Engineer: Which surface does this minibinder cover on its target, the HK97 gp10 family phage protein from Enterococcus?

Target: MKVSLGYKGVDELLKHLEEAVTLRDVQMVVKTNGAELTKRMQEKARFNGHWEGDVFVHPTGFTRRSIRMWLLEGGFVAQVGPQSDYSPYLEYGTRFMSAQPFVGPAFNVQKAIFMKDMQRLFK

Starting binder: MSRQVRRAVRAFLRQYAELKRLARERKRRGTLTPEEYRRAARAYQRLLDAAEAWFDHGMSGSGRPPQ

Modelled complex:
Amino acid sequence: MKVSLGYKGVDELLKHLEEAVTLRDVQMVVKTNGAELTKRMQEKARFNGHWEGDVFVHPTGFTRRSIRMWLLEGGFVAQVGPQSDYSPYLEYGTRFMSAQPFVGPAFNVQKAIFMKDMQRLFK
Amino acid sequence: MSRQVRRAVRAFLRQYAELKRLARERKRRGTLTPEEYRRAARAYQRLLDAAEAWFDHGMSGSGRPPQ
Repeated sequence: MKVSLGYKGVDELLKHLEEAVTLRDVQMVVKTNGAELTKRMQEKARFNGHWEGDVFVHPTGFTRRSIRMWLLEGGFVAQVGPQSDYSPYLEYGTRFMSAQPFVGPAFNVQKAIFMKDMQRLFK
Repeated sequence: MSRQVRRAVRAFLRQYAELKRLARERKRRGTLTPEEYRRAARAYQRLLDAAEAWFDHGMSGSGRPPQ
């Protein structure tokens, strides 16, 4: 991501950073975005059933319910993802089932939000 | 958790510390030199680059529990 600031923009950033921005604020951005990503993955994890031979396999919701967040490295890392062995098949599809991505799309949306939150934190 | 995540977090924190140092110098001296403002601009860009790498590696959808 490329950011261009003039001297006035840099000066205002430094003033704000001295007055307001702490590492706890950064940790809060991480925690909040992790929670939002978890919810977004869960919302996108709405799957259709599929056929395996002549048997229709109904969705169970297990992969959606398996999505969890862990806060790591003293709050500077949030790891979010499904705990189901089935998640790669849902994300990328199989010979018998069209892809129903949920991790990638949620991740892409949340990345834009995370970067905006980080920039806003320093303005 | 990968080495890439830890590297990105360290890079972020290093740039944050540099920006805080420059902010304190600015407050103490009332201004910075043009070179110091350029250093701050570069540190901010590196901080955002590290945040992006951090997100890419640290918020992956791997699905495996961390240690």

Analyst: Its two helices cover a largely hydrophobic surface, edged with charges, formed by the target's N-terminal segment, several helices and a strand. Every structure and binding outcome here is a computational prediction, not an observation.

Engineer: What does F12L+R26D do to the binder?

Analyst: It is predicted to weaken binding greatly. Originally, F12 touches target V26 and M118, and R26 forms a salt bridge with target D11. Aspartate might repel D11 and leucine might fill less space, but the new complex cannot be modelled reliably, and neither change is isolated.

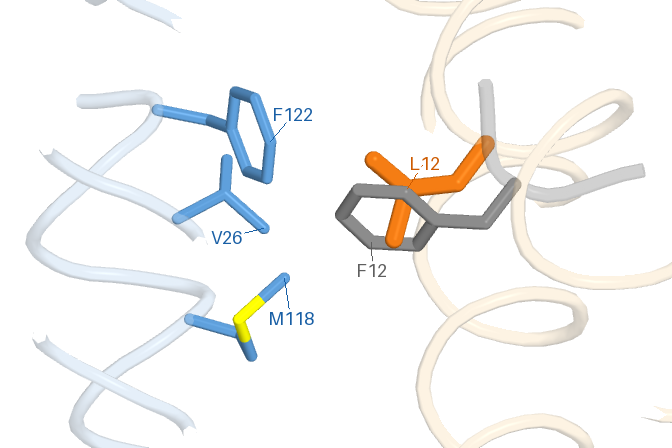
F12L beside target V26, M118 and F122, with the old side chain gray, the new orange and the target blue. In every panel, a dashed line is a polar contact in that particular model; the text follows the consensus of the predictions, so the two can differ.

Engineer: And P34F?

Analyst: The prediction stays about level, so the starting design stands. Proline, in the second helix, rests against target Y7, while phenylalanine finds no consistent partner. That contact seems dispensable.

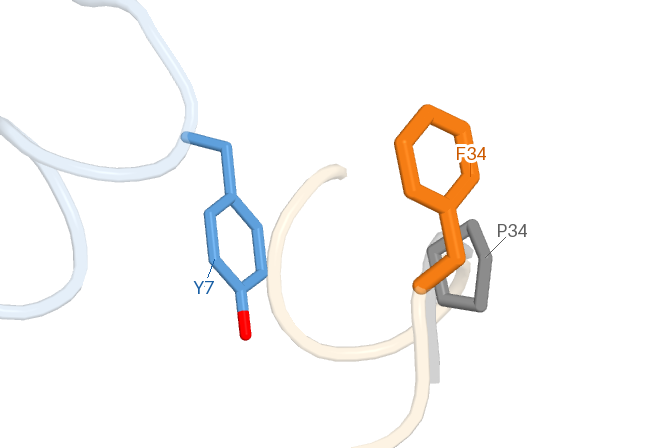
P34F with target Y7.

Engineer: What about Y16F, in the first helix?

Analyst: The modelled interaction gets stronger, and the change is kept. Removing the hydroxyl gives up a hydrogen bond to the backbone of target V21, but the ring now lies against V21 as well as T22, L23 and F122. This mostly nonpolar site may prefer a plain ring. Binder K27 also gains a salt bridge with target E18.

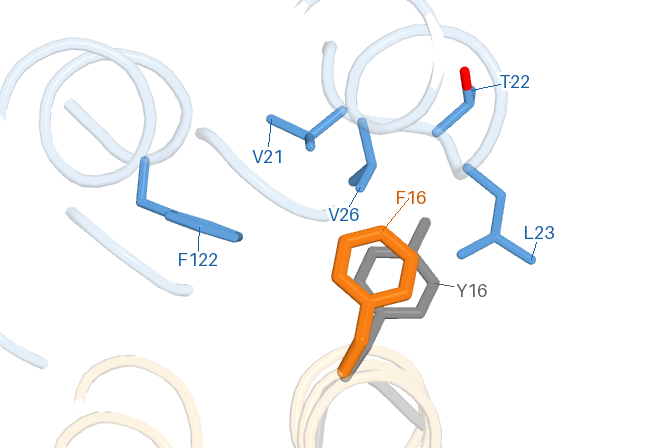
Y16F among target V21, T22, L23 and F122.

Engineer: Building on that, F55E?

Analyst: It comes out behind in the prediction. Glutamate, late in the second helix, keeps target K111 and F114 but trades F107 and Q110 for M115. Binder E52 also loses its salt bridge to K111. A charge probably sits poorly among these aromatic rings.

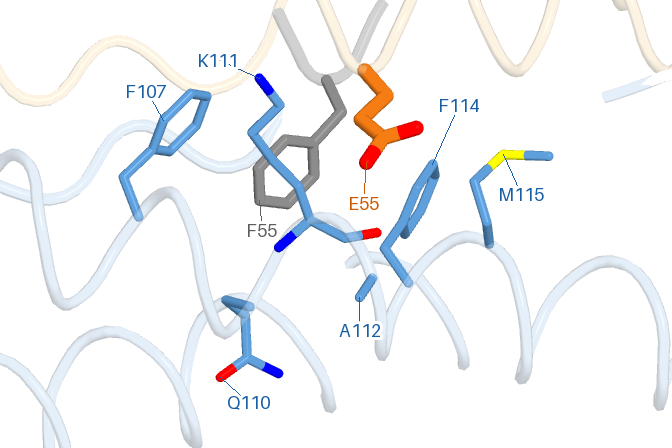
F55E near target F107, K111, F114 and M115.

Engineer: How about F55M+S60V?

Analyst: This is expected to be a stronger binder, and both changes carry forward. Methionine retains phenylalanine's partners. In the following loop, serine only grazes target V80 and F107, whereas valine settles against V103 and F107. Binder P34 and R38 also pick up target Y7. Extra hydrophobic contact may help, though neither change can be credited alone.

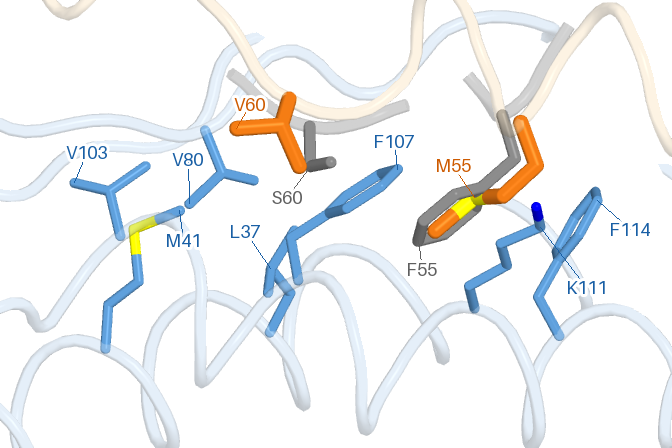
F55M+S60V with target V103, F107, K111 and F114.

Engineer: What happens with W54M?

Analyst: It is predicted to strengthen binding greatly and joins the best design so far. Tryptophan, in the second helix, contacts target V30, F76, F114 and M118 and hydrogen-bonds to the F76 backbone. Methionine keeps only the packing with F76, so local contacts don't explain the gain. A smaller, flexible side chain may let the binder reseat: its V9 and L13 gain target E73 and L23 respectively, and its G58 backbone bonds to target Q79, though some other contacts go.

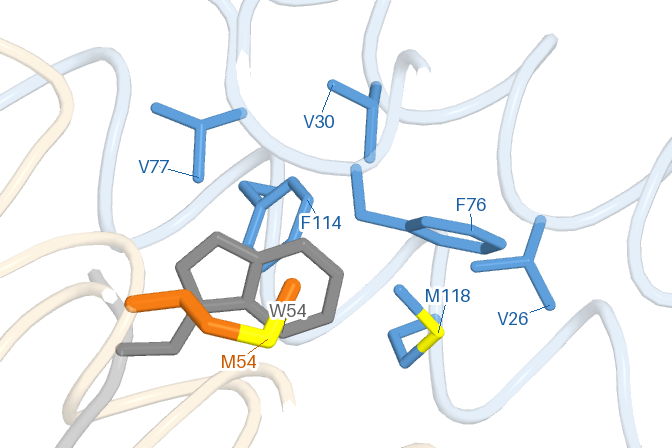
W54M beside target V30, F76, F114 and M118.

Engineer: And P65E, in the tail?

Analyst: Predicted binding hardly moves, so proline stays. It only skims target W70, and glutamate only skims L72, suggesting a peripheral position.

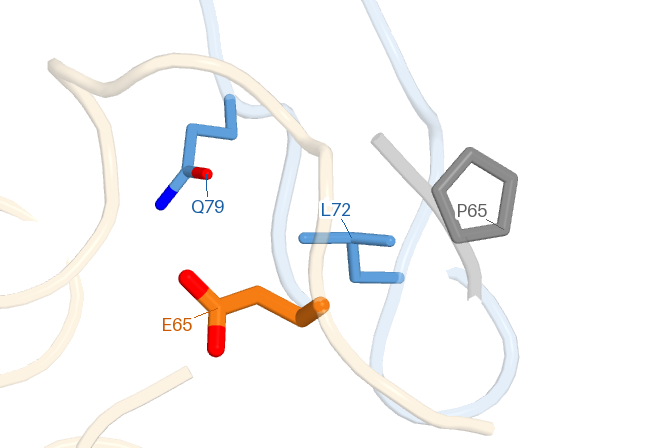
P65E near target L72 and Q79, with the old binder laid onto the new pose.

Engineer: What does V9F+K20R do?

Analyst: The modelled interaction gets weaker. Both first-helix positions keep their target partners: E73 and F76 for position 9, L17 and V21 for position 20. However, binder L13 and M54 lose target F76, and binder R6 loses E73. Added bulk may displace neighbors, but either change could be responsible.

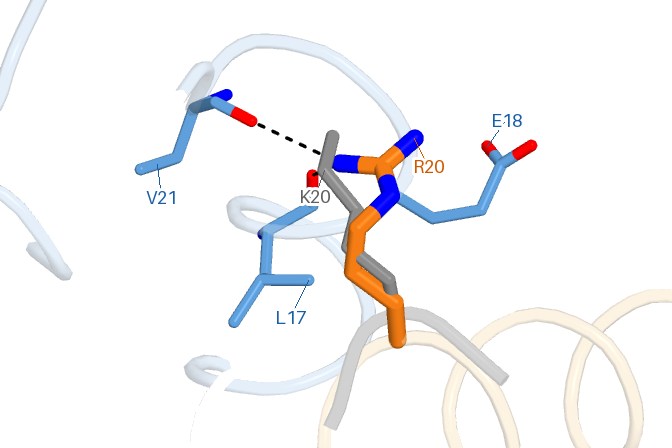
K20R with target L17, E18 and V21.

Engineer: How does S62N fare?

Analyst: It comes out about even in the prediction and is not kept. This loop residue's backbone still bonds to target Q83 but lets go of W70, while binder P65 gains target L72. With the backbone making the bonds, the side chain may matter little.

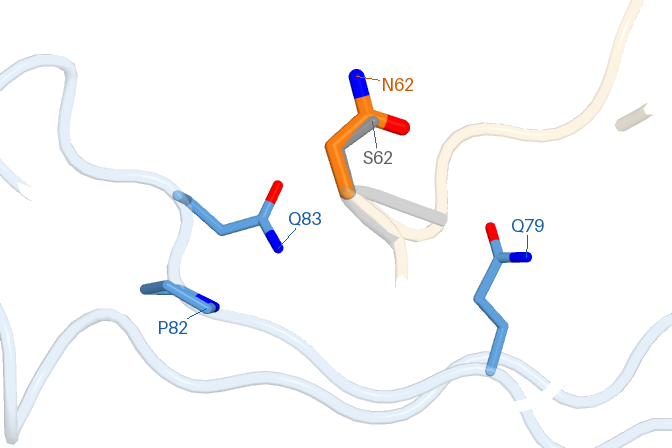
S62N beside target Q79, P82 and Q83.

Engineer: And L48V, midway along the second helix?

Analyst: Expected binding is much the same, so leucine remains. Leucine touches target V3 and Q119, and valine touches target M1 and V3. A shorter hydrophobic side chain appears adequate.

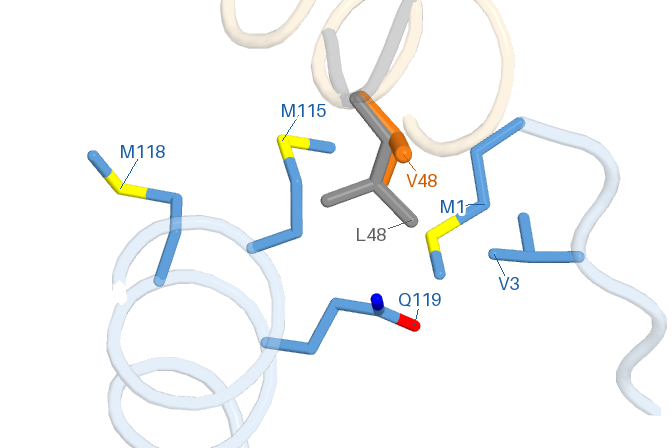
L48V near target M1, V3 and Q119.

Engineer: What about A41K+D49E on that helix?

Analyst: The modelled interaction is essentially unchanged, and neither is kept. The original residues scarcely reach the target. Lysine meets target V3 and V10 and bonds to the L5 backbone, while glutamate bonds to the target's M1 backbone. Binder Q45 and L48 lose their hold on V3, perhaps cancelling the gains.

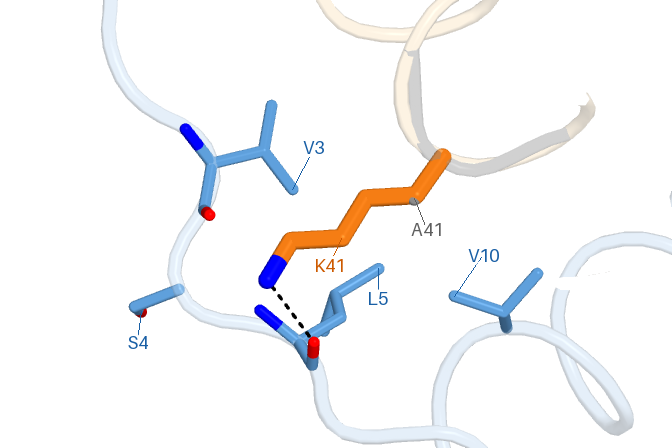
A41K with target V3, L5 and V10.

Engineer: What comes of F16N+Y37W?

Analyst: It is expected to be a much weaker binder. Asparagine largely vacates phenylalanine's site among target V21, T22, L23 and F122. Tryptophan, in the second helix, retains tyrosine's neighbors but loses its hydrogen bond to target D11. Both the lost nonpolar packing and the lost bond could contribute.

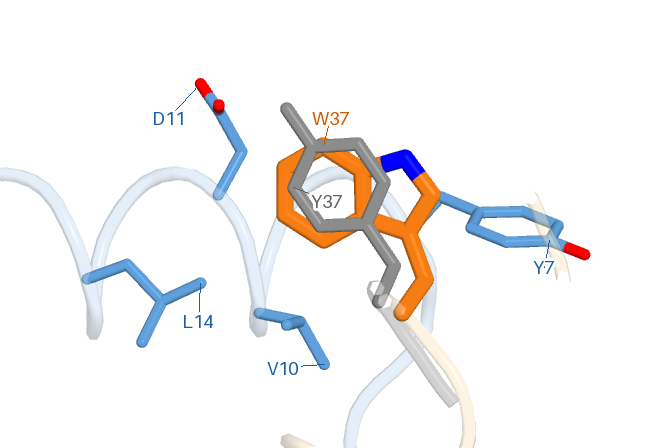
Y37W among target Y7, V10, D11 and L14.

Engineer: And K20V+V60N?

Analyst: The pair is predicted to weaken binding. Valine at 20 still touches target L17 but cannot make lysine's hydrogen bonds to the L17 and V21 backbones. Asparagine at 60 leaves target V103 and F107, and nearby binder backbone bonds to target Q79, V80 and G81 disappear. V60 may anchor the loop, though the two effects can't be separated.

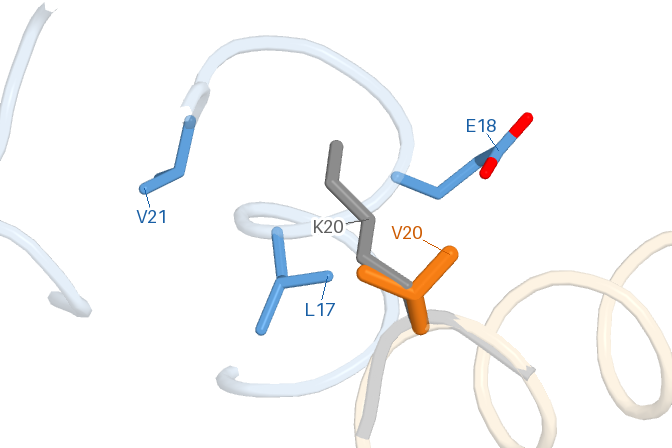
K20V beside target L17, E18 and V21.

Engineer: Back at position 48, what does L48F do?

Analyst: Predicted binding holds steady, and leucine stays. The ring keeps target V3 and Q119 and adds M118 and F122, but binder A51 loses target F114 and M118. The bulk seems merely to redistribute contact.

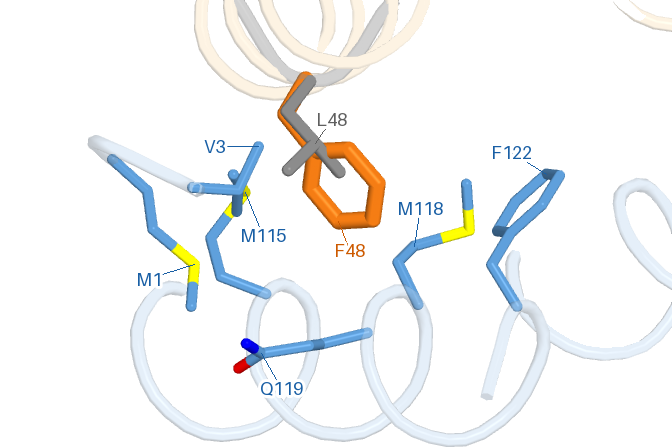
L48F with target V3, M118, Q119 and F122.

Engineer: How about Q45F, a turn away?

Analyst: It roughly ties in the prediction and is set aside. Glutamine's hydrogen bonds to the backbone of target M1 and V3 give way to nonpolar contact with V3 and L5, apparently an even trade.

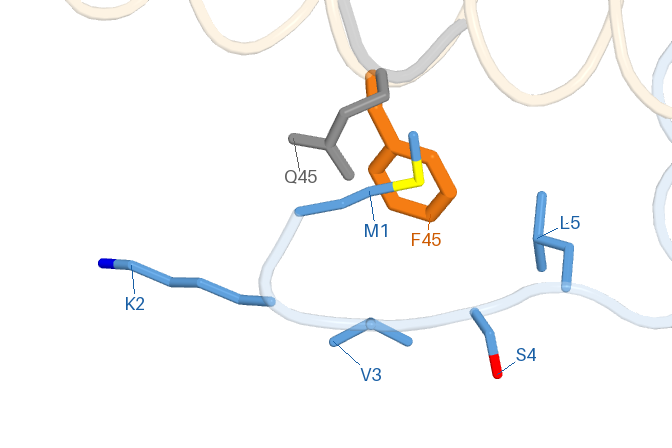
Q45F near target M1, V3 and L5.

Engineer: And L32F, between the helices?

Analyst: No real shift in binding is predicted, so it isn't adopted. Phenylalanine leans on target L14, which leucine only brushes, but binder Y37 loses L14 and binder R26 loses packing with target D11 and K15, possibly offsetting it.

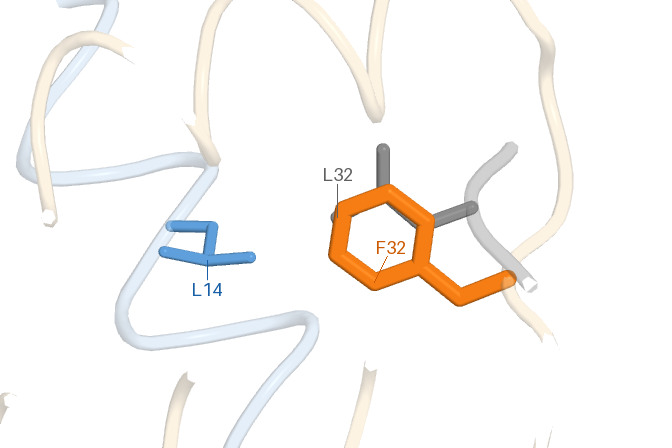
L32F with target L14.

Engineer: What does A51M+E52K do in the second helix?

Analyst: The modelled interaction gets far weaker. Glutamate forms a salt bridge with target K111 and bonds to the target's M1 backbone. Lysine loses both and puts a positive charge beside K111. Repulsion is a likely cause, though methionine, which keeps target M118 but loses F114, may contribute.

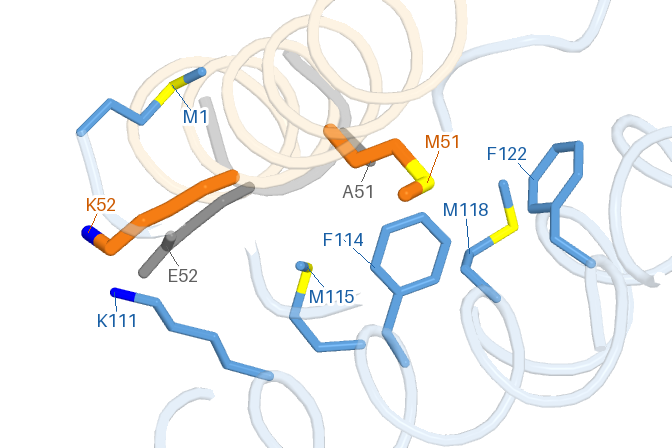
A51M+E52K among target M1, K111, F114 and M118.

Engineer: And R26S, in the first helix?

Analyst: Expected binding is about the same, and arginine stays. Serine gives up the salt bridge to target D11 and most contact with L14 and K15, while binder L22 picks up L14. The bridge looks dispensable, so the F12L+R26D result more likely reflects the added negative charge, the loss of F12, or both.

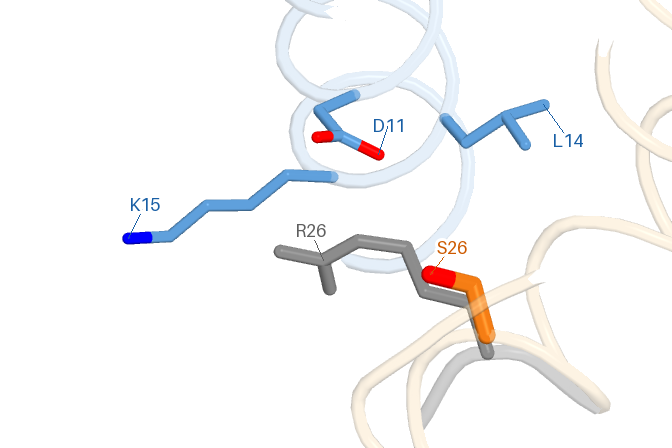
R26S beside target D11, L14 and K15.

Engineer: Which design is best overall?

Analyst: The one carrying Y16F+W54M+F55M+S60V, which comes out far ahead of the start in the prediction, with a confidently modelled interface.

Its sequence: MSRQVRRAVRAFLRQFAELKRLARERKRRGTLTPEEYRRAARAYQRLLDAAEAMMDHGMVGSGRPPQ

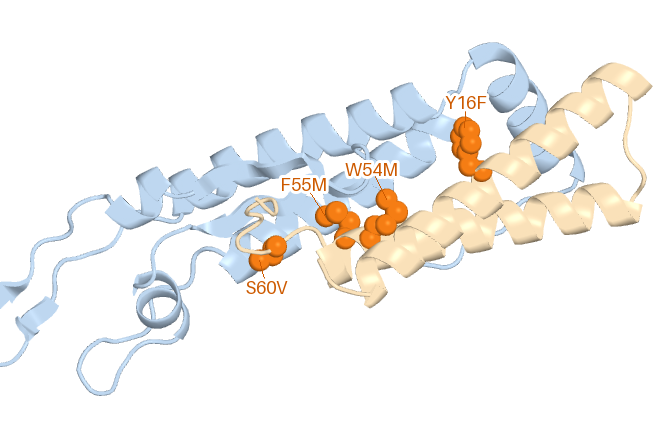
The whole final complex, with the target pale blue, the binder pale orange and the changed side chains as orange spheres.

Engineer: So what does this target want from a binder?

Analyst: The predictions favor hydrophobic side chains that fit, rather than sheer size: binder F16 against target V21, L23 and F122, flexible M54 against target F76, and M55 with V60 around target F107. They also appear to favor acidic E52 facing target K111, hydrogen-bond donors at binder 20 and 37, and aromatic F12, although that evidence comes from paired changes.

Binder positions 32, 34, 45, 48, 62 and 65 tolerate the substitutions tried, and new contacts there bring no predicted gain. The predictions argue against glutamate at binder 55 and, less certainly, against lysine at 52, aspartate at 26, asparagine at 16 or 60, and extra bulk at 9 and 20 together.